# A helical minibinder against a Rhizobium phasin family protein

A phenylalanine stands out from a long helix of the target, a phasin family protein from Rhizobium. Its aromatic ring lies in a stripe of aliphatic side chains bordered by polar and charged ones. A 66-residue minibinder lays two helices along this stripe.

Target sequence: MQKQVLKSAFELPMASFLALSDDNNPTGSALKIPTTIAKTLLRYQVEGLSFLQHRFQRDIKLMDDVIAAEKTNDTLDVIGDYWRDAVSDYAKEISKTLAINARFASDTAGIVREEAKNA

Starting binder sequence: SRPEKERAIDKLGELADQLGELRDQAAKALNEEPSDDKMPATAGDVPEQLVEVLKQAAPALKILLN

Computed backbone of the complex, before any changes:
Amino acid sequence: MQKQVLKSAFELPMASFLALSDDNNPTGSALKIPTTIAKTLLRYQVEGLSFLQHRFQRDIKLMDDVIAAEKTNDTLDVIGDYWRDAVSDYAKEISKTLAINARFASDTAGIVREEAKNA
Amino acid sequence: SRPEKERAIDKLGELADQLGELRDQAAKALNEEPSDDKMPATAGDVPEQLVEVLKQAAPALKILLN
């Protein structure tokens, strides 16, 4: 069920393009907003995957660092550094997500202005 | 156990690599310019593959937290 819903979400741009290619539909202009939506979803995916990969790598590093720190009694420093890094990464991720939102709003507003100009 | 934890660490490393491959696939789709005659690029099966990575990550993380 989830797989079918996800596939339908990715197939909608194709169906929209085919419907808009009819002689009665404006071509290119009708694809601009669906294209912007698809690109925004891809930007979320790129950012989210990059963040998760980075967090996995940092968790693995934490495990290695804790083992090394047990011999030098530095375990609290290692855990503190991990949490400072994690807090920083999550704050940056929120900021990057807001930037993606802002870019979507800006791109969409530009398309709407362009379409009003051509009407 | 220690050997179980070492396998879980190795598994998380493999999953991190898979996340990087999925990230690269999505980035490639994002950077392709759609033509007027073609549909916009999509990420293909990236959401399904991400769900699979997360399903595999959960038990590995449980092992490491015990």

All structures and binding outcomes here are computational estimates, and none has been measured. Each design is built from and compared with the best design so far, initially the starting one. Residues belong to the binder unless attributed to the target.

## Leu50→Trp

Leu50, on the second helix, rests against target Leu49. Tryptophan here is predicted to destabilize the complex severely. No reliable binding arrangement emerges, probably because the indole is too large for the space that leucine fills.

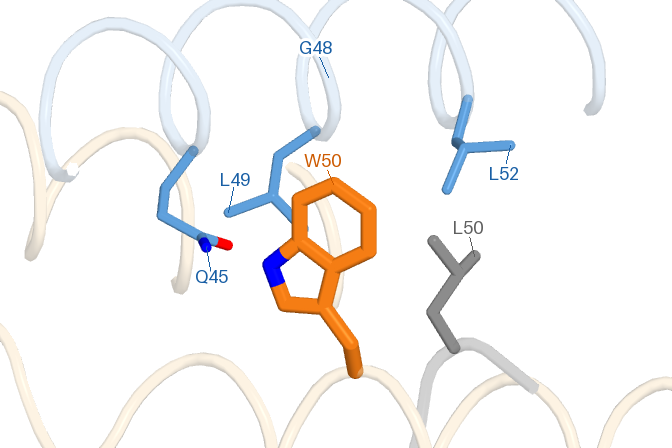
Leu50→Trp, with the old side chain in gray, the new one in orange, and target Gln45, Leu49 and Leu52 in blue. The close-ups each come from a single predicted structure, whose polar contacts are dashed; the description keeps to bonds found in a majority of the models.

## Leu22→Trp

Leu22 meets the same target Leu49 from the first helix. This substitution is predicted to be very damaging, and the binder's placement becomes uncertain. Target Leu49 seems to leave little room for a large ring on either side, so both leucines stay.

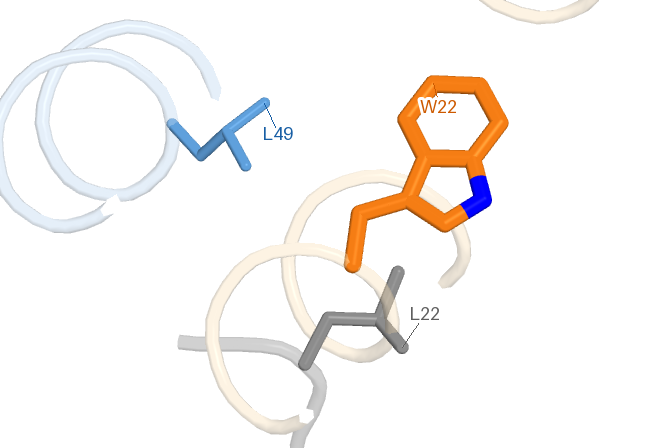
Leu22→Trp beside target Leu49.

## Leu30→Glu/Ala57→Leu

Leu30 lies against target Lys39, Leu42 and Arg43, while Ala57 touches target Phe56. The pair is predicted to be strongly destabilizing and gives no dependable model of the complex. Glutamate may sacrifice nonpolar contact despite the positive charges nearby, or leucine may crowd the target's ring.

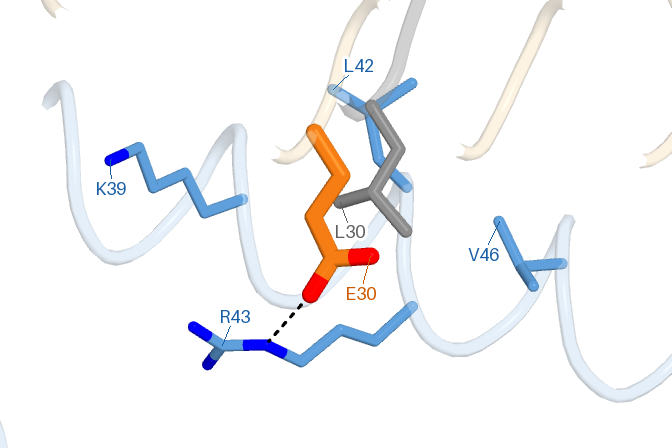
Leu30→Glu among target Lys39, Leu42, Arg43 and Val46.

## Ala26→Phe/Leu30→Ser

Ala26 only grazes target Leu42, Gln45, Val46 and Leu49; one turn along, Leu30 covers target Lys39, Leu42 and Arg43. A large loss of stability is predicted, with no well-defined docking. Phenylalanine could overfill a shallow gap and serine could leave nonpolar surface bare, but the effects cannot be separated.

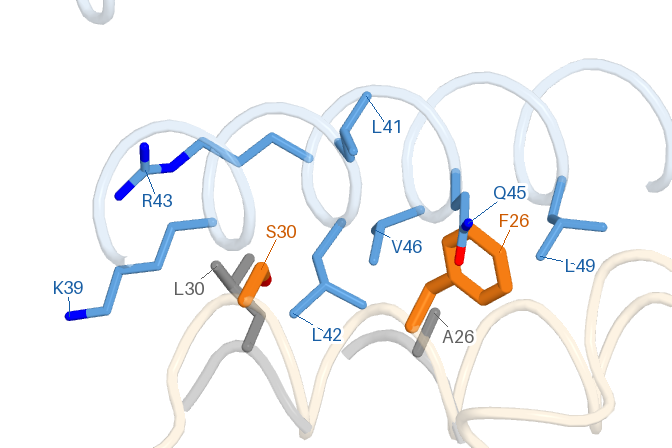
Ala26→Phe/Leu30→Ser overlaid on the earlier pose, near target Lys39, Leu42, Arg43, Gln45, Val46 and Leu49.

## Pro40→Phe

Pro40, early in the second helix, touches target Thr35. Phenylalanine is predicted to stabilize the complex greatly, making this the best design so far.

The ring settles against target Pro34, Ile37, Ala38 and Leu41. Nearby, Glu33 gains a salt bridge to target Lys39, and Asp36 a hydrogen bond to target Thr35. The likely benefit is burial of a hydrophobic patch beyond proline's reach, although restoring a backbone NH may also help the helix. Phe40 is carried forward.

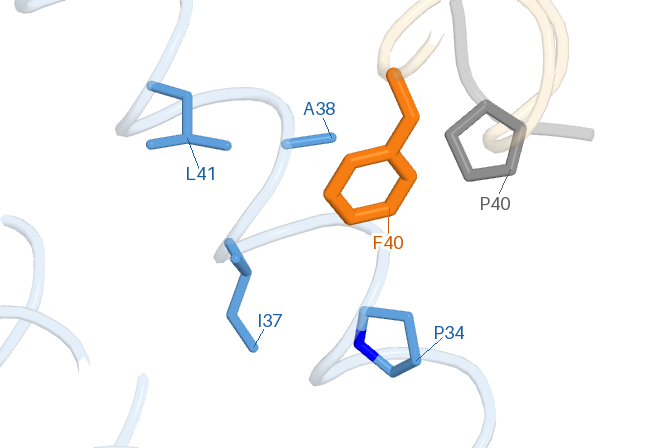
Pro40→Phe with target Pro34, Ile37, Ala38 and Leu41, the old binder overlaid on the new pose.

## Asp17→Glu/Leu64→Phe

Asp17 brushes target Gln53, and Leu64, near the C-terminus, contacts target Met63. The substitutions are predicted to be tolerated without gain and are not kept. Glu17 makes no lasting contact, while Phe64 still meets target Met63. Added contacts, from Leu12 to target Met63 and from Phe40 to target Met14, bring no evident benefit.

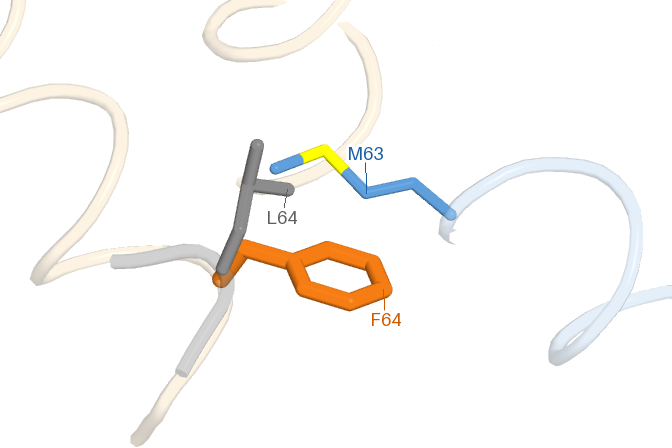
Leu64→Phe beside target Met63, the old binder overlaid on the new pose.

## Leu30→Met/Leu64→Ala

Leu30 sits against target Lys39, Leu42 and Arg43, and Leu64 against target Met63. Predicted stability hardly changes, so the leucines remain. Both replacements keep these partners, and small packing gains elsewhere accompany loss of the Glu33 salt bridge. Methionine appears a fair stand-in for leucine, and size seems unimportant at position 64.

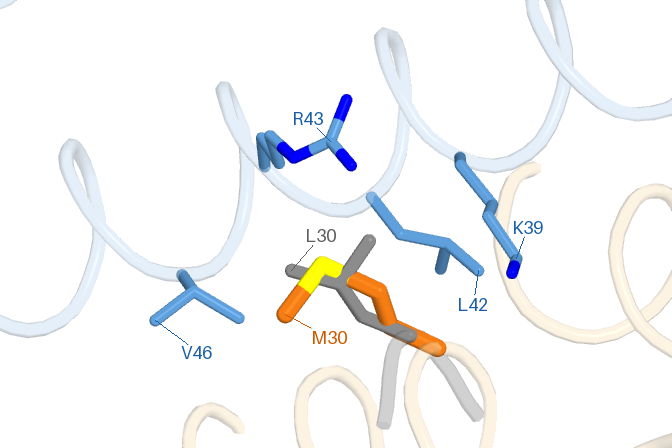
Leu30→Met with target Lys39, Leu42 and Arg43, the old binder overlaid on the new pose.

## Asp17→Tyr

Asp17, on the first helix, lies just within reach of target Gln53. Tyrosine is predicted to be neutral and is not retained. Like glutamate, it finds no steady partner, which suggests that this position mostly faces solvent.

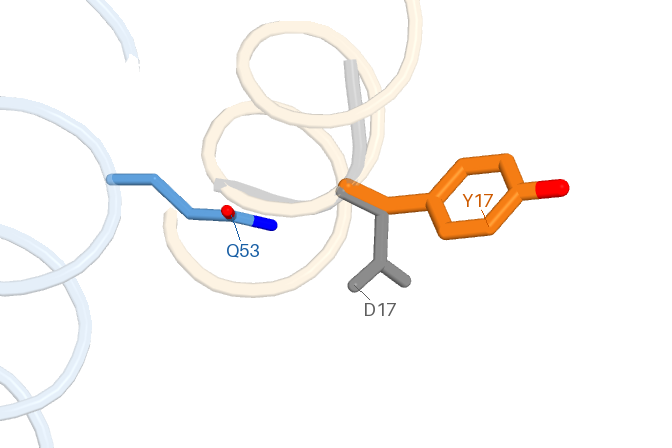
Asp17→Tyr near target Gln53.

## Asp36→Pro/Met39→Gln

Asp36 hydrogen-bonds to target Thr35, and Met39 leans on target Ala38 and Leu42. The pair is predicted to leave stability about the same and is set aside. Pro36 touches target Pro34, and Gln39 keeps methionine's partners. New packing may offset the loss of both the hydrogen bond and the Glu33 salt bridge.

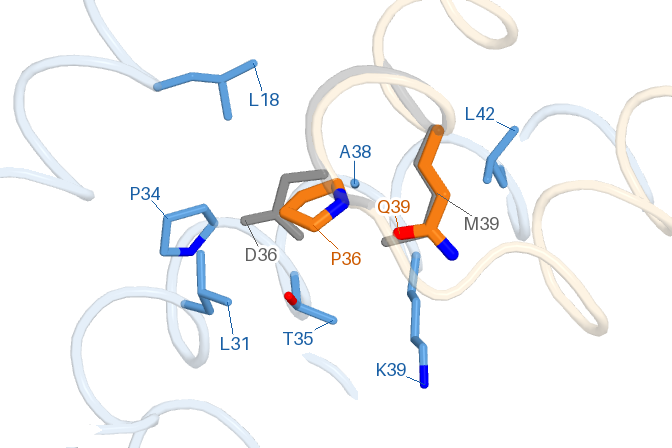
Asp36→Pro/Met39→Gln near target Pro34, Thr35, Ala38 and Leu42, the old binder overlaid on the new pose.

## Leu12→Tyr

Leu12, on the first helix, contacts target Ile60. Tyrosine is predicted to be tolerated, with no advantage. It reaches target Phe56, Asp59, Ile60 and Met63 and hydrogen-bonds to that aspartate. The cost of stripping water from the polar groups may cancel the wider contact, and Leu12 stays.

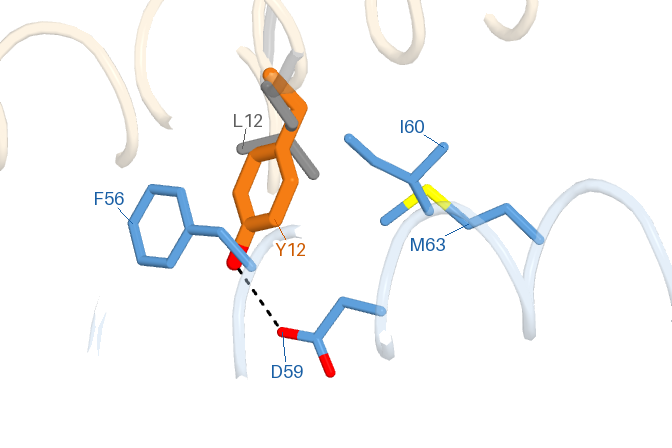
Leu12→Tyr with target Phe56, Asp59, Ile60 and Met63.

## Asp36→Pro/Leu61→Tyr

These positions lie toward opposite ends of the second helix: Asp36 hydrogen-bonds to target Thr35, while Leu61 has no regular partner. Together the substitutions are predicted to be advantageous, and both join Phe40 in the best design so far.

Pro36 meets target Leu31 and Pro34. Tyr61 lies against target Phe56 and Asp59, hydrogen-bonding to the latter. Met39 also reaches target Lys39, while Arg23 leaves target Ser50 and Phe40 leaves target Pro34. Proline suits the start of a helix, and tyrosine can pair ring packing with a polar bond. The earlier neutral design containing Pro36 hints that Tyr61 matters, but neither substitution is tested alone.

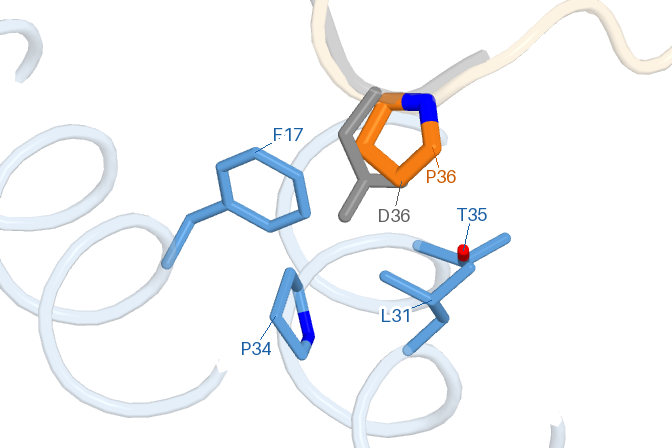
Asp36→Pro near target Leu31, Pro34 and Thr35, the old binder overlaid on the new pose.

## Gln25→Met/Pro36→Val

Gln25, on the first helix, has no persistent contact, whereas Pro36 touches target Leu31 and Pro34. No appreciable change in stability is predicted, and neither substitution is kept. Met25 remains unengaged, and Val36 meets target Pro34 and Thr35, so proline's ring appears dispensable.

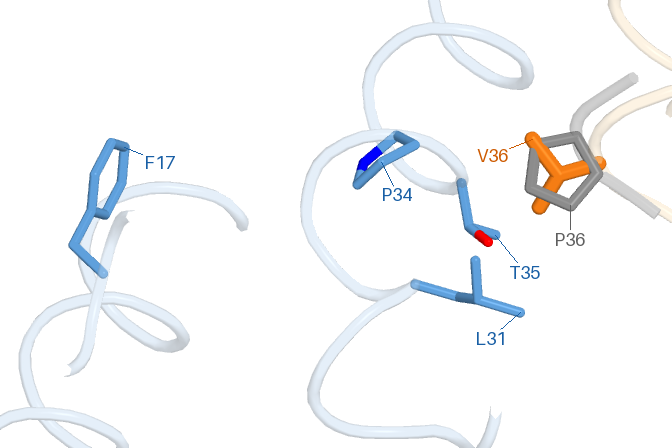
Pro36→Val near target Leu31, Pro34 and Thr35.

## Glu33→Ser

Glu33, in the loop between the helices, no longer has a steady partner in the best design so far. Serine is predicted to make little difference and is not adopted. It too stays clear of the target. Contacts lost elsewhere, with target Ile37 and Gln45, carry no apparent net cost.

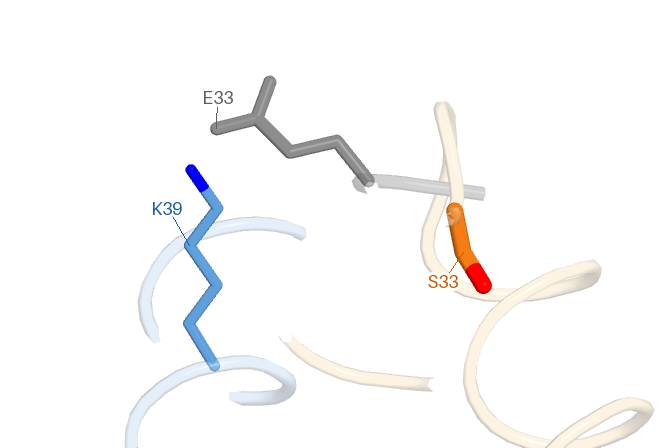
Glu33→Ser near target Lys39.

## Leu12→Tyr/Glu33→Tyr

Leu12 touches target Ile60, while Glu33 lies free in the loop. The two tyrosines are predicted to destabilize the complex sharply and are discarded.

The binder shifts, and Phe40 loses target Ile37, Ala38 and Leu41. Tyr12 meets target Phe56, Asp59 and Ile60 without its earlier hydrogen bond, and Tyr33 finds no partner. Tyr12, tolerated alongside Leu61, may now compete with Tyr61 for the same surface; alternatively, Tyr33 may disturb the loop. Either could dislodge Phe40.

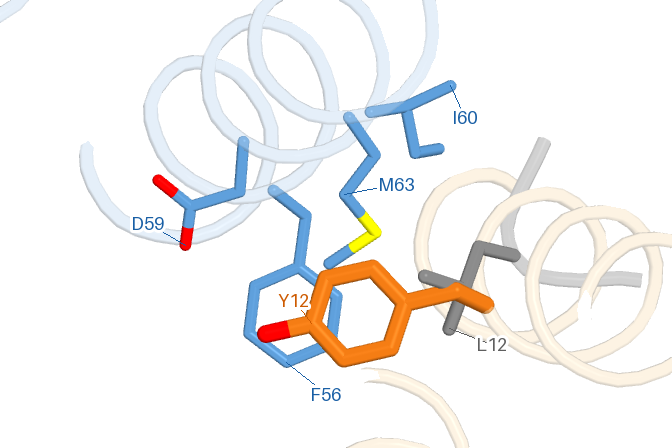
Leu12→Tyr beside target Phe56, Asp59, Ile60 and Met63.

## Leu65→Arg

Leu65, at the end of the second helix, makes no sustained contact. Arginine is predicted to be tolerated but offers no gain, so leucine stays. The new side chain is equally unengaged, and its charge presumably remains in water.

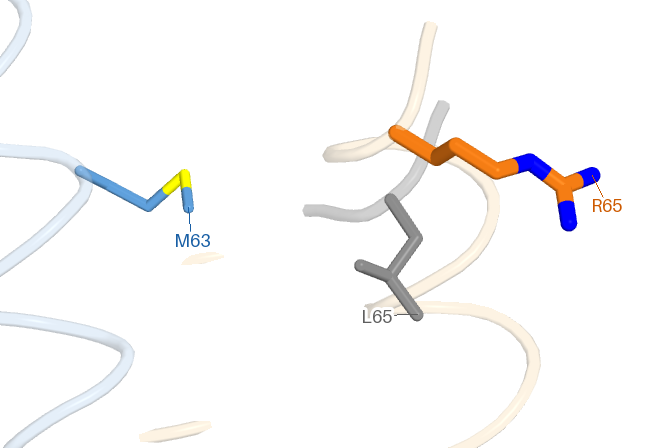
Leu65→Arg near target Met63.

## Asp17→Ser/Met39→Asp

Asp17 skims target Gln53, and Met39 contacts target Ala38, Lys39 and Leu42. The predicted effect is negligible, and the pair is not carried forward. Ser17 has no regular partner. Asp39 gives up target Ala38 but forms a salt bridge with target Lys39, plausibly an even exchange of packing for charge pairing.

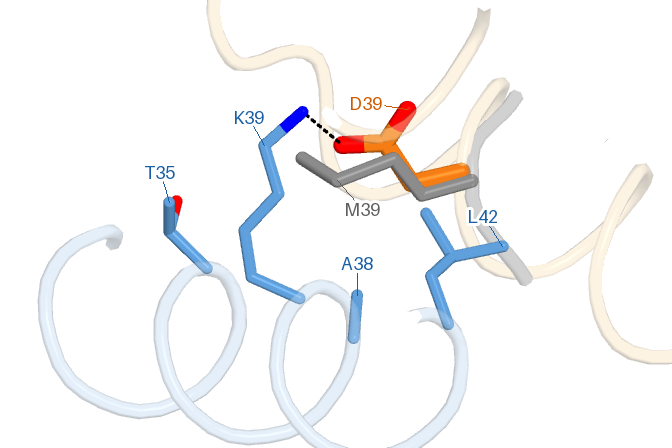
Met39→Asp with target Thr35, Ala38, Lys39 and Leu42.

## Leu30→Tyr

Leu30 spans target Lys39, Leu42 and Arg43. With tyrosine the complex is predicted to be about as stable, and leucine is retained. Tyr30 keeps those partners and hydrogen-bonds to target Arg43, while Arg23 gains a hydrogen bond to target Gln53. As with methionine, preserving nonpolar coverage seems to be enough.

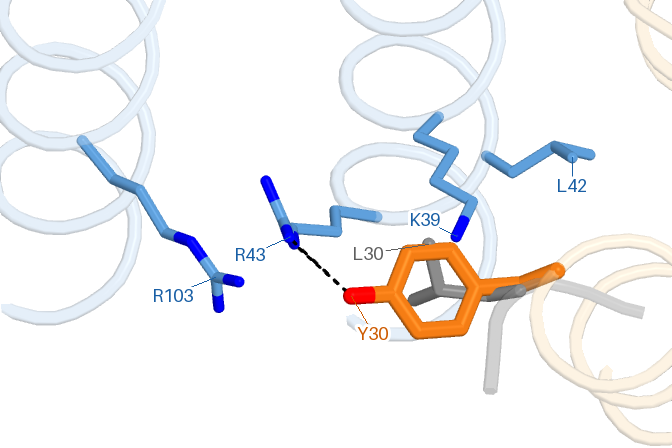
Leu30→Tyr among target Lys39, Leu42, Arg43 and Arg103.

## What the target wants from a binder

The best design overall carries Asp36→Pro/Pro40→Phe/Leu61→Tyr and is predicted to form a far more stable complex than the starting binder, with a confidently modelled interface.

Final binder sequence: SRPEKERAIDKLGELADQLGELRDQAAKALNEEPSPDKMFATAGDVPEQLVEVLKQAAPAYKILLN

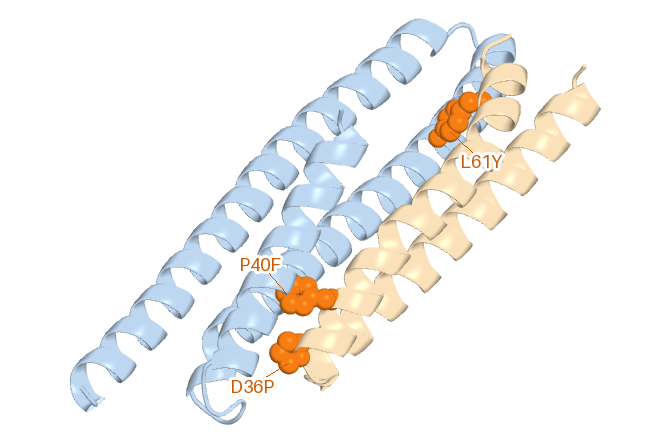
The final complex, with the target in pale blue, the binder in pale orange, and side chains that differ from the start as orange spheres.

The predictions favor a close-fitting aliphatic center with aromatic rings toward its ends. Leu22 and Leu50 flank target Leu49, while Leu15, Ala16, Leu19 and Ala57 surround target Phe56. At one end, Phe40 covers target Ile37, Ala38 and Leu41 and provides the clearest single gain. At the other, Tyr61 reaches target Phe56 and Asp59, and is favored in combination with Pro36.

Position 30 appears to need substantial nonpolar surface against target Lys39, Leu42 and Arg43, which leucine, methionine and tyrosine all supply. Positions 17, 36, 39, 64 and 65 accept varied side chains, and an added hydrogen bond or salt bridge does not by itself ensure better predicted binding.

The predictions argue against tryptophan at position 22 or 50, and against pairing a small or charged residue at 30 with extra bulk at 26 or 57. They also disfavor adding tyrosines at both 12 and 33 alongside Tyr61, a combination that pulls Phe40 off its hydrophobic patch.